Side-chain changes in a minibinder designed against an ArsR family regulator

Target, an ArsR family transcriptional regulator from Clostridiaceae (possibly a single domain): MNKKIQKLADKFKVLSNPIRVSILLCLLNGQSNVTKIQECLNIPQSTVSKHLGILKNAGLIEGERSGLEVIYSIVDDGVKNMILSLMAE

Starting minibinder, 68 residues in three helices: SYALALLIAKALIYFLEEEIKYYKNAGDEEAANFLQERHDTFKSKVDKAQNAEELMKAIDEAVVAMQD

Modelled complex:
Amino acid sequence: MNKKIQKLADKFKVLSNPIRVSILLCLLNGQSNVTKIQECLNIPQSTVSKHLGILKNAGLIEGERSGLEVIYSIVDDGVKNMILSLMAE
Amino acid sequence: SYALALLIAKALIYFLEEEIKYYKNAGDEEAANFLQERHDTFKSKVDKAQNAEELMKAIDEAVVAMQD
Repeated sequence: MNKKIQKLADKFKVLSNPIRVSILLCLLNGQSNVTKIQECLNIPQSTVSKHLGILKNAGLIEGERSGLEVIYSIVDDGVKNMILSLMAE
Repeated sequence: SYALALLIAKALIYFLEEEIKYYKNAGDEEAANFLQERHDTFKSKVDKAQNAEELMKAIDEAVVAMQD
């Protein structure tokens, strides 16, 4: 399988989950730690942490430790640009 | 929700269309046709979907089709 197509297929799988897309929207809106995302989406912290891990392992987000918490950001430019483009419609 | 499912579907269509353009410009007709077939099938199901459940079913089917 072509590696670029395989990467697209992997991205499809990660982005096909409403919770993960909702987390990405929270991150773009400035909700950058687990507590803020939990409050934004009104879902359990364990669920937020699980999906943040999936997003990080897929290379779509990164976390940076700041004191006792981790600050997350979207690092995949394609995903960031796609979401911003669709929101501008 | 319907709006969220629609956003997901539009995102996947966006990525498919960008990759199709890439492979057409590169002259890789086999890759372009692989993606075009999946794009056309998915977009048809998205256009026909009337609720979030139908959209999510179409999304799940597109994910599976990309792994062939």

The site was largely helical and hydrophobic. Target I5, L8, F12 and L15 formed a nonpolar strip bordered by lysines, leading through the S16–N17 loop to P18, V21 and L25, while another helix contributed M82 and L86. Binder helix 1 ran across this surface, helix 3 lay along the strip and loop, and helix 2 reached target I5. All structures and binding outcomes described here were computed rather than measured.

The first variant combined L12->A and Y22->H in helix 1, and predicted binding was greatly reduced. In the starting design, binder L12 rested on target F12 and binder Y22 on target K4. The variant could not be placed reliably, so its contacts were unknown. Shortening the leucine may have uncovered the target's aromatic ring, although the two changes were not separated.

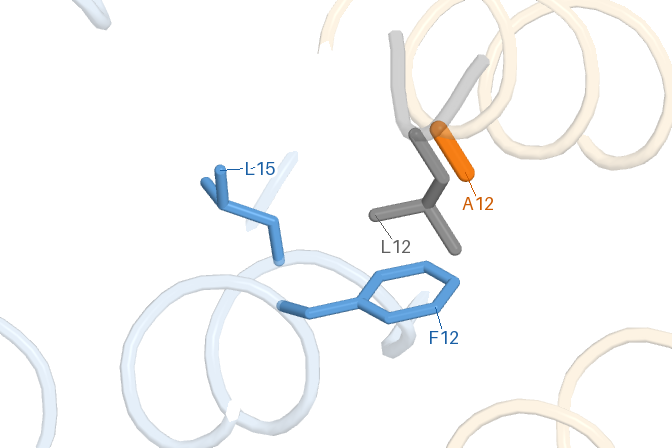
Binder L12->A is shown near target F12 and L15, with the old side chain in gray, the new one in orange and target residues in blue. In every panel, a dashed line is a polar contact in that particular model; the text goes by what most predictions agree on, which may be fewer bonds.

L4->R in helix 1 with F34->G in helix 2 was expected to reduce affinity sharply. Binder L4 had covered target P18 and V21, and binder F34 had met target I5, at opposite ends of the site. No dependable complex emerged. Arginine plausibly suited the nonpolar patch poorly, while glycine removed a ring and could have loosened its helix.

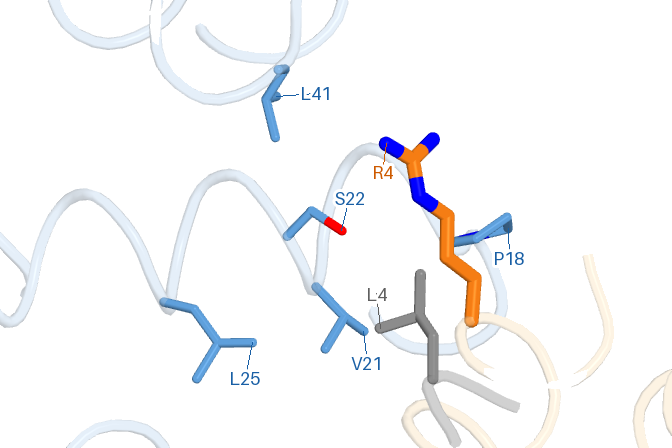
Binder L4->R is shown with target P18, V21, S22, L25 and L41.

A variant carrying A31->R in helix 2 and M66->W in helix 3 was expected to be a much weaker binder. Binder A31 had only grazed target I5, whereas binder M66 had fitted among target L8, A9 and F12. A rigid indole may not have fitted where flexible methionine did, but the new binding mode was too uncertain to show this.

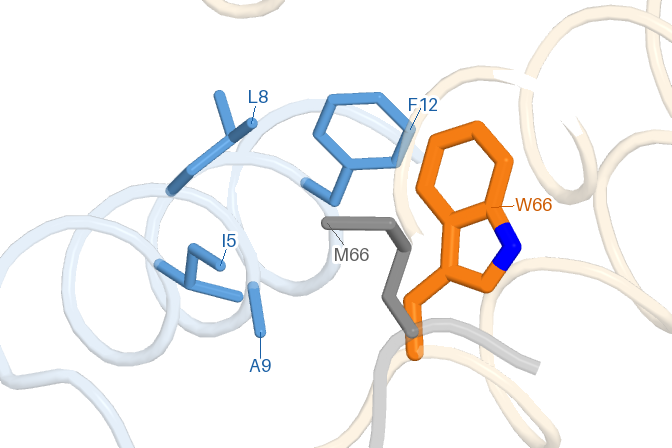
Binder M66->W is overlaid on the earlier design's pose beside target I5, L8, A9 and F12.

With K10->H and L12->W in helix 1, predicted binding fell steeply. Binder K10 had touched target L86 and formed a salt bridge with target E89, which a shorter, mostly neutral histidine was unlikely to preserve. Tryptophan may also have crowded target F12. Both explanations remained inferences, since the variant had no well-defined placement.

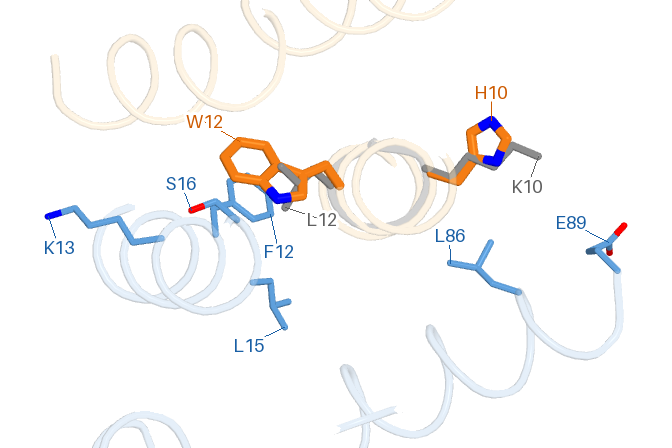
Binder L12->W and K10->H appear with target F12, K13, L15, S16, L86 and E89.

I8->F and A11->F, both in helix 1, were together expected to reduce affinity greatly. Binder I8 had lain against target S16, P18 and V21, and binder A11 against target M82. The complex was not modelled with confidence. Two added rings on this closely fitted face may have held the helix away from the target.

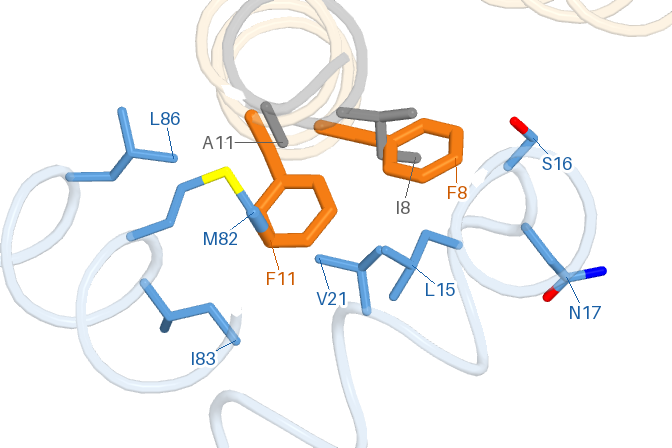
Binder I8->F and A11->F are drawn among target L15, S16, N17, V21, M82, I83 and L86.

The single change L7->K in helix 1 left predicted binding essentially unchanged. The leucine had contacted target L25 and L86, whereas lysine only brushed L86. Some neighboring contacts also disappeared, but binder A11 gained target L86, and binder L12 gained target L15 and S16. These adjustments may have offset the loss. The starting design remained the best design so far.

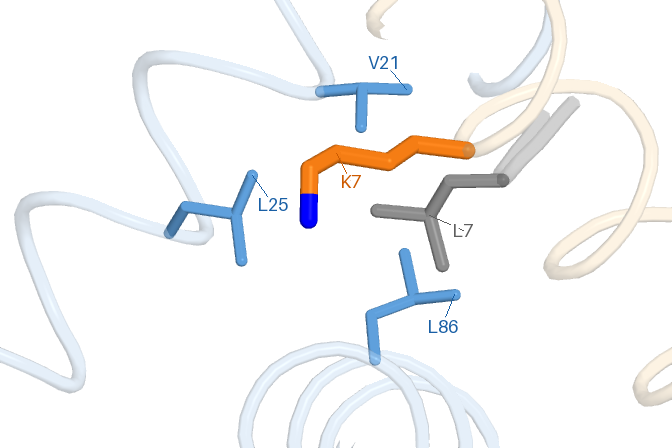
Binder L7->K is shown beside target V21, L25 and L86.

Pairing A31->R in helix 2 with V63->A in helix 3 greatly reduced predicted binding. Binder V63 had sat against target F12 and K13, and alanine offered less nonpolar surface to cover them. No reliable arrangement was obtained. Because both variants containing binder R31 fared poorly, the arginine could also have been responsible.

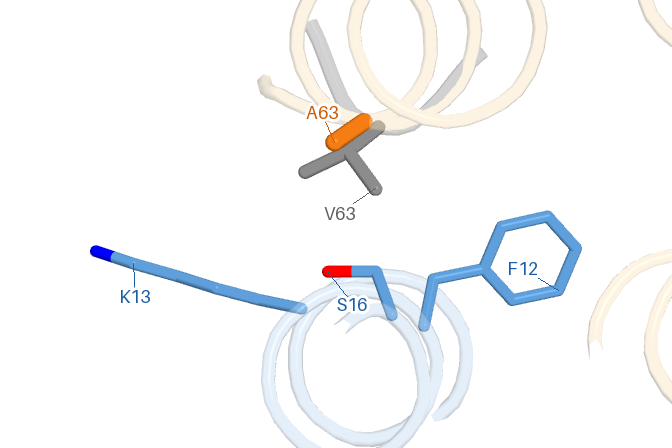
Binder V63->A is overlaid on the earlier design's pose with target F12, K13 and S16.

E18->S alone, in helix 1, was expected to enhance affinity. Neither side chain made a persistent target contact at this stage, so direct interactions did not explain the gain. Elsewhere, binder L12 picked up target L15 and S16, binder F15 exchanged target G78 and V79 for F12, and binder L4 lost target V21, suggesting a small resettling of the helix. This variant became the best design so far.

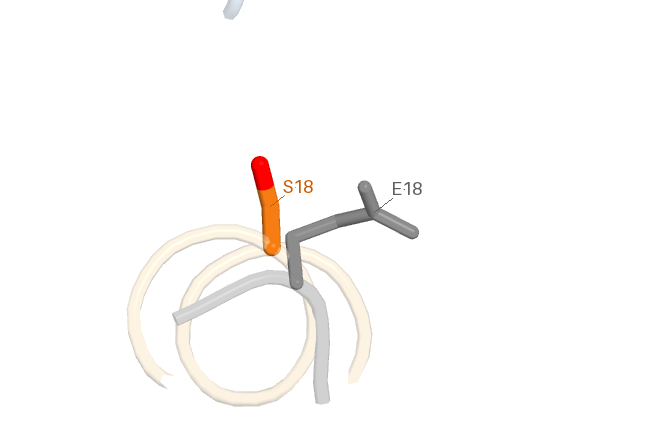
Binder E18->S is shown with no target residue near enough to draw.

On that background, F15->L in helix 1 and A62->K in helix 3 gave what was expected to be a far weaker binder. Binder F15 had engaged target L8, K11 and F12, and binder A62 had also adjoined target F12. The variant's position was unresolved. Removing an aromatic ring while bringing a charge to the same hydrophobic patch probably disrupted packing there.

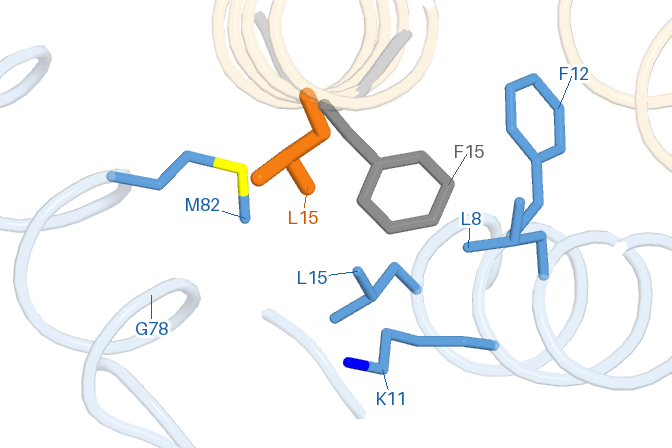
Binder F15->L is overlaid on the earlier design's pose among target L8, K11, F12, L15, G78 and M82.

Predicted binding was strongly reduced by L12->K with Y23->F, both in helix 1. Binder L12 had contacted target F12, L15 and S16. Lysine lost target L15 but formed hydrogen bonds to target S16 and the backbone of target F12. At binder position 23, the ring kept target K4 and traded L8 for N2 and I5. The new hydrogen bonds may have been too little compensation for partly burying a charge.

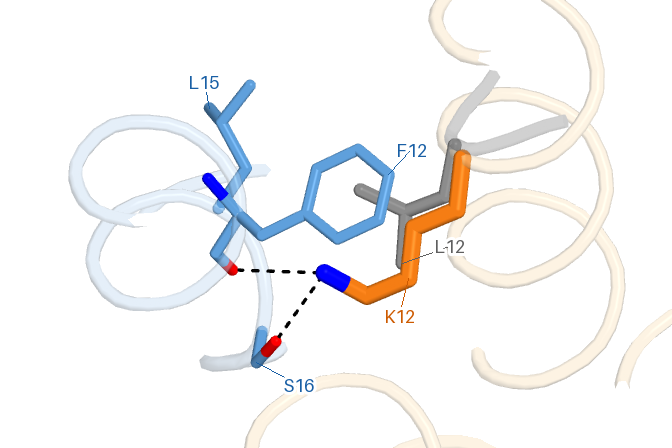
Binder L12->K is shown against target F12, L15 and S16.

L7->W in helix 1 and V63->Q in helix 3 were expected to reduce affinity. Tryptophan retained target L25 and L86 and added V21 and I83, while glutamine kept the valine's partners, target F12 and K13. Broader contact thus brought no net benefit. A polar amide beside the target's ring may have been costly, although the bulky tryptophan could not be excluded as the cause.

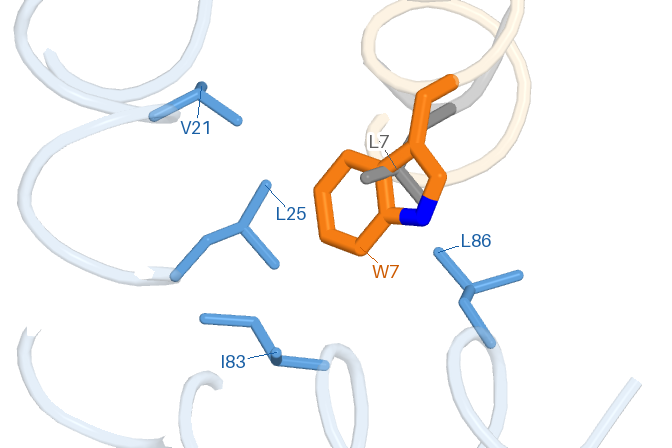
Binder L7->W appears with target V21, L25, I83 and L86.

The variant with L12->M in helix 1 and L35->F in helix 2 was expected to bind much more weakly. Binder L12 had fitted against target F12, L15 and S16, while binder L35 had scarcely reached target L8. No trustworthy complex was predicted. The longer methionine may have fitted poorly, or phenylalanine may have disturbed the binder's own packing.

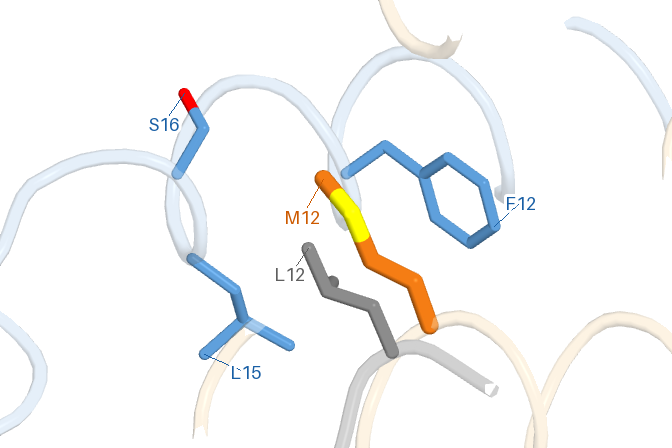
Binder L12->M is drawn next to target F12, L15 and S16.

I8->T and L12->V in helix 1 greatly improved predicted binding. Threonine kept target S16 and P18 but contacted N17 in place of V21, and valine retained all the leucine's partners. Binder L7 gained target V21, binder Y14 gained target S85, and binder F15 traded target L8 for L15. Smaller side chains may have let the helix sit closer, with threonine suiting the polar loop, though neither change was tested alone. Both joined binder S18 in the best design so far.

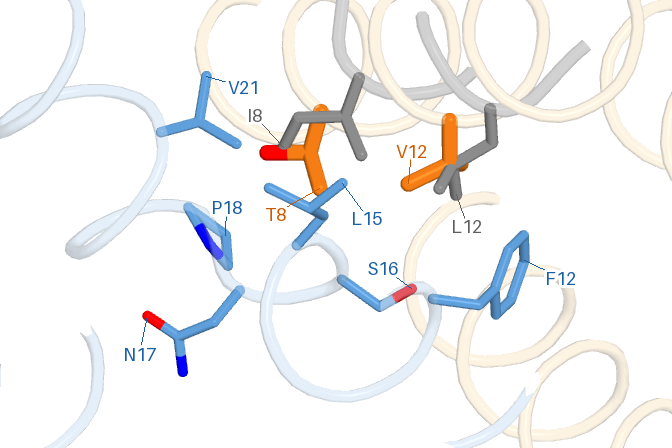
Binder I8->T and L12->V are shown with target F12, L15, S16, N17, P18 and V21.

T8->V in helix 1 with V63->M in helix 3 was expected to reduce affinity substantially. Valine, similar in shape to threonine but lacking its hydroxyl, contacted target V21 instead of N17. Methionine stayed on target F12 and K13, while binder V12 lost target L15 and binder Y23 lost target L8. Either the missing hydroxyl or the longer methionine could have unsettled the fit.

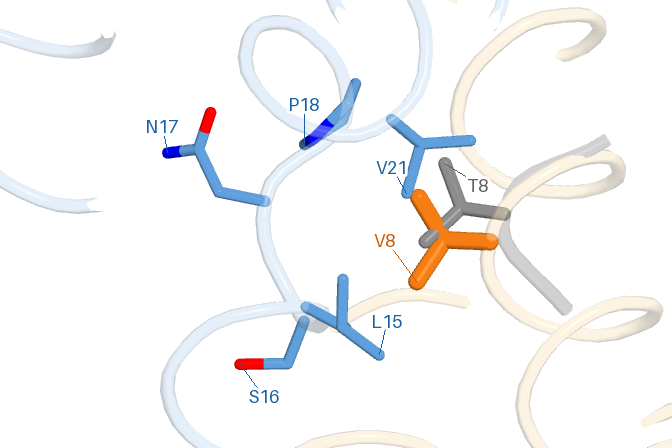
Binder T8->V is shown beside target L15, S16, N17, P18 and V21.

On its own, L16->W in helix 1 caused a large drop in predicted binding. Both residues contacted target F12, and the tryptophan gained no new partner, while binder V12 lost target L15. The larger ring probably acted as a wedge between the surfaces.

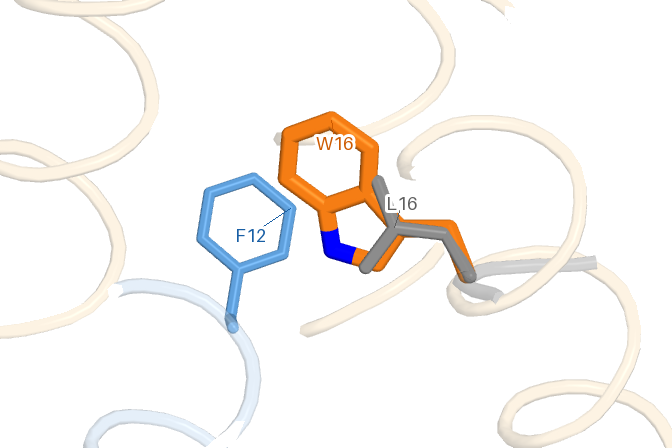
Binder L16->W is drawn with target F12.

A62->T in helix 3 and D68->Q at the C terminus yielded what was expected to be a stronger binder. Threonine, like alanine, lay against target F12, and binder residue 68 remained only marginally in touch with target M1. Binder F15 lost target F12. These contacts did not explain the gain, which might have reflected a snugger fit at binder position 62 or removal of a negative charge. Both changes were carried forward.

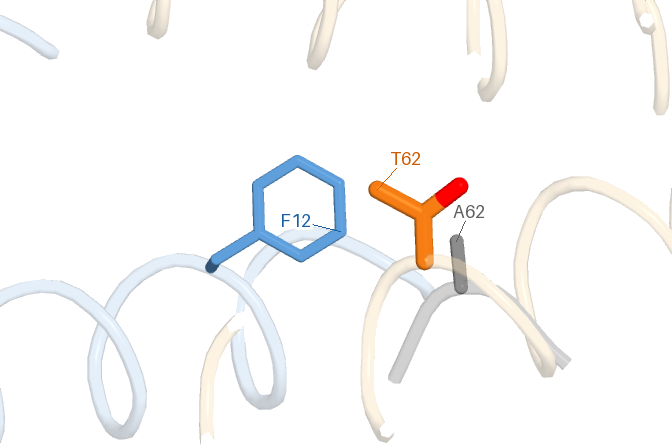
Binder A62->T is shown next to target F12.

Predicted binding was much reduced with F15->H and E19->Y in helix 1. Binder F15 had spanned target K11, L15, G78, V79 and M82, whereas histidine lost K11 and G78 and gained F12. Tyrosine kept target L8, formed a hydrogen bond to target K11 and removed a like charge near target D76. However, binder A11, V12 and Y14 lost target V21, L15 and L86, respectively. Poorer hydrophobic packing around the polar histidine may have outweighed the gains.

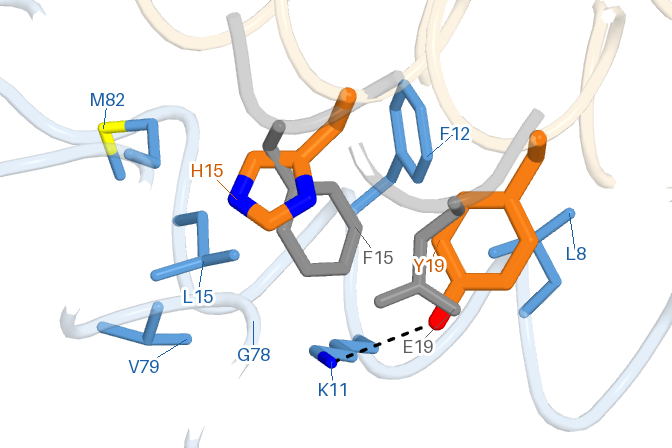
Binder F15->H and E19->Y appear among target L8, K11, F12, L15, G78, V79 and M82.

The best design overall carried I8->T, L12->V, E18->S, A62->T and D68->Q, and was expected to be a far stronger binder than the start. Its sequence was: SYALALLTAKAVIYFLESEIKYYKNAGDEEAANFLQERHDTFKSKVDKAQNAEELMKAIDETVVAMQQ

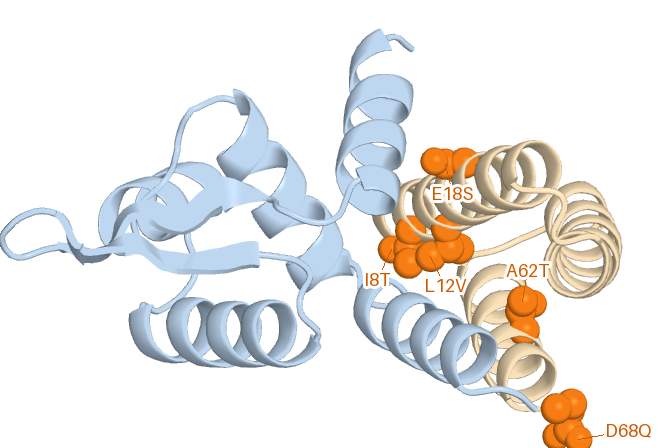
The whole final complex is shown with the target in pale blue, the binder in pale orange and the side chains that differ from the start as orange spheres.

In the confidently modelled final complex, binder V12, L16, T62, V63 and M66 surrounded target F12, while binder L7, A11, Y14 and F15 covered the surface around target M82 and L86. At the rim, binder K10 and Y14 made polar contacts with target E89, binder S18 now formed a hydrogen bond with target N81, and binder D28 made a salt bridge with target K4.

The predictions therefore favored a close, mostly nonpolar fit. On the binder, this meant compact aliphatic residues at 12, 16 and 63, alanine at 11, phenylalanine at 15, methionine at 66, threonine at 8 and 62, and serine at 18, with position 7 tolerating lysine. They disfavored tryptophan at 16, as well as variants with large rings at 8, 11, 12 or 66, lysine at 12 or 62, alanine or methionine at 12 or 63, or a replacement for F15. Only the changes to K7, W16 and S18 were examined singly, so the other preferences were inferred from paired changes.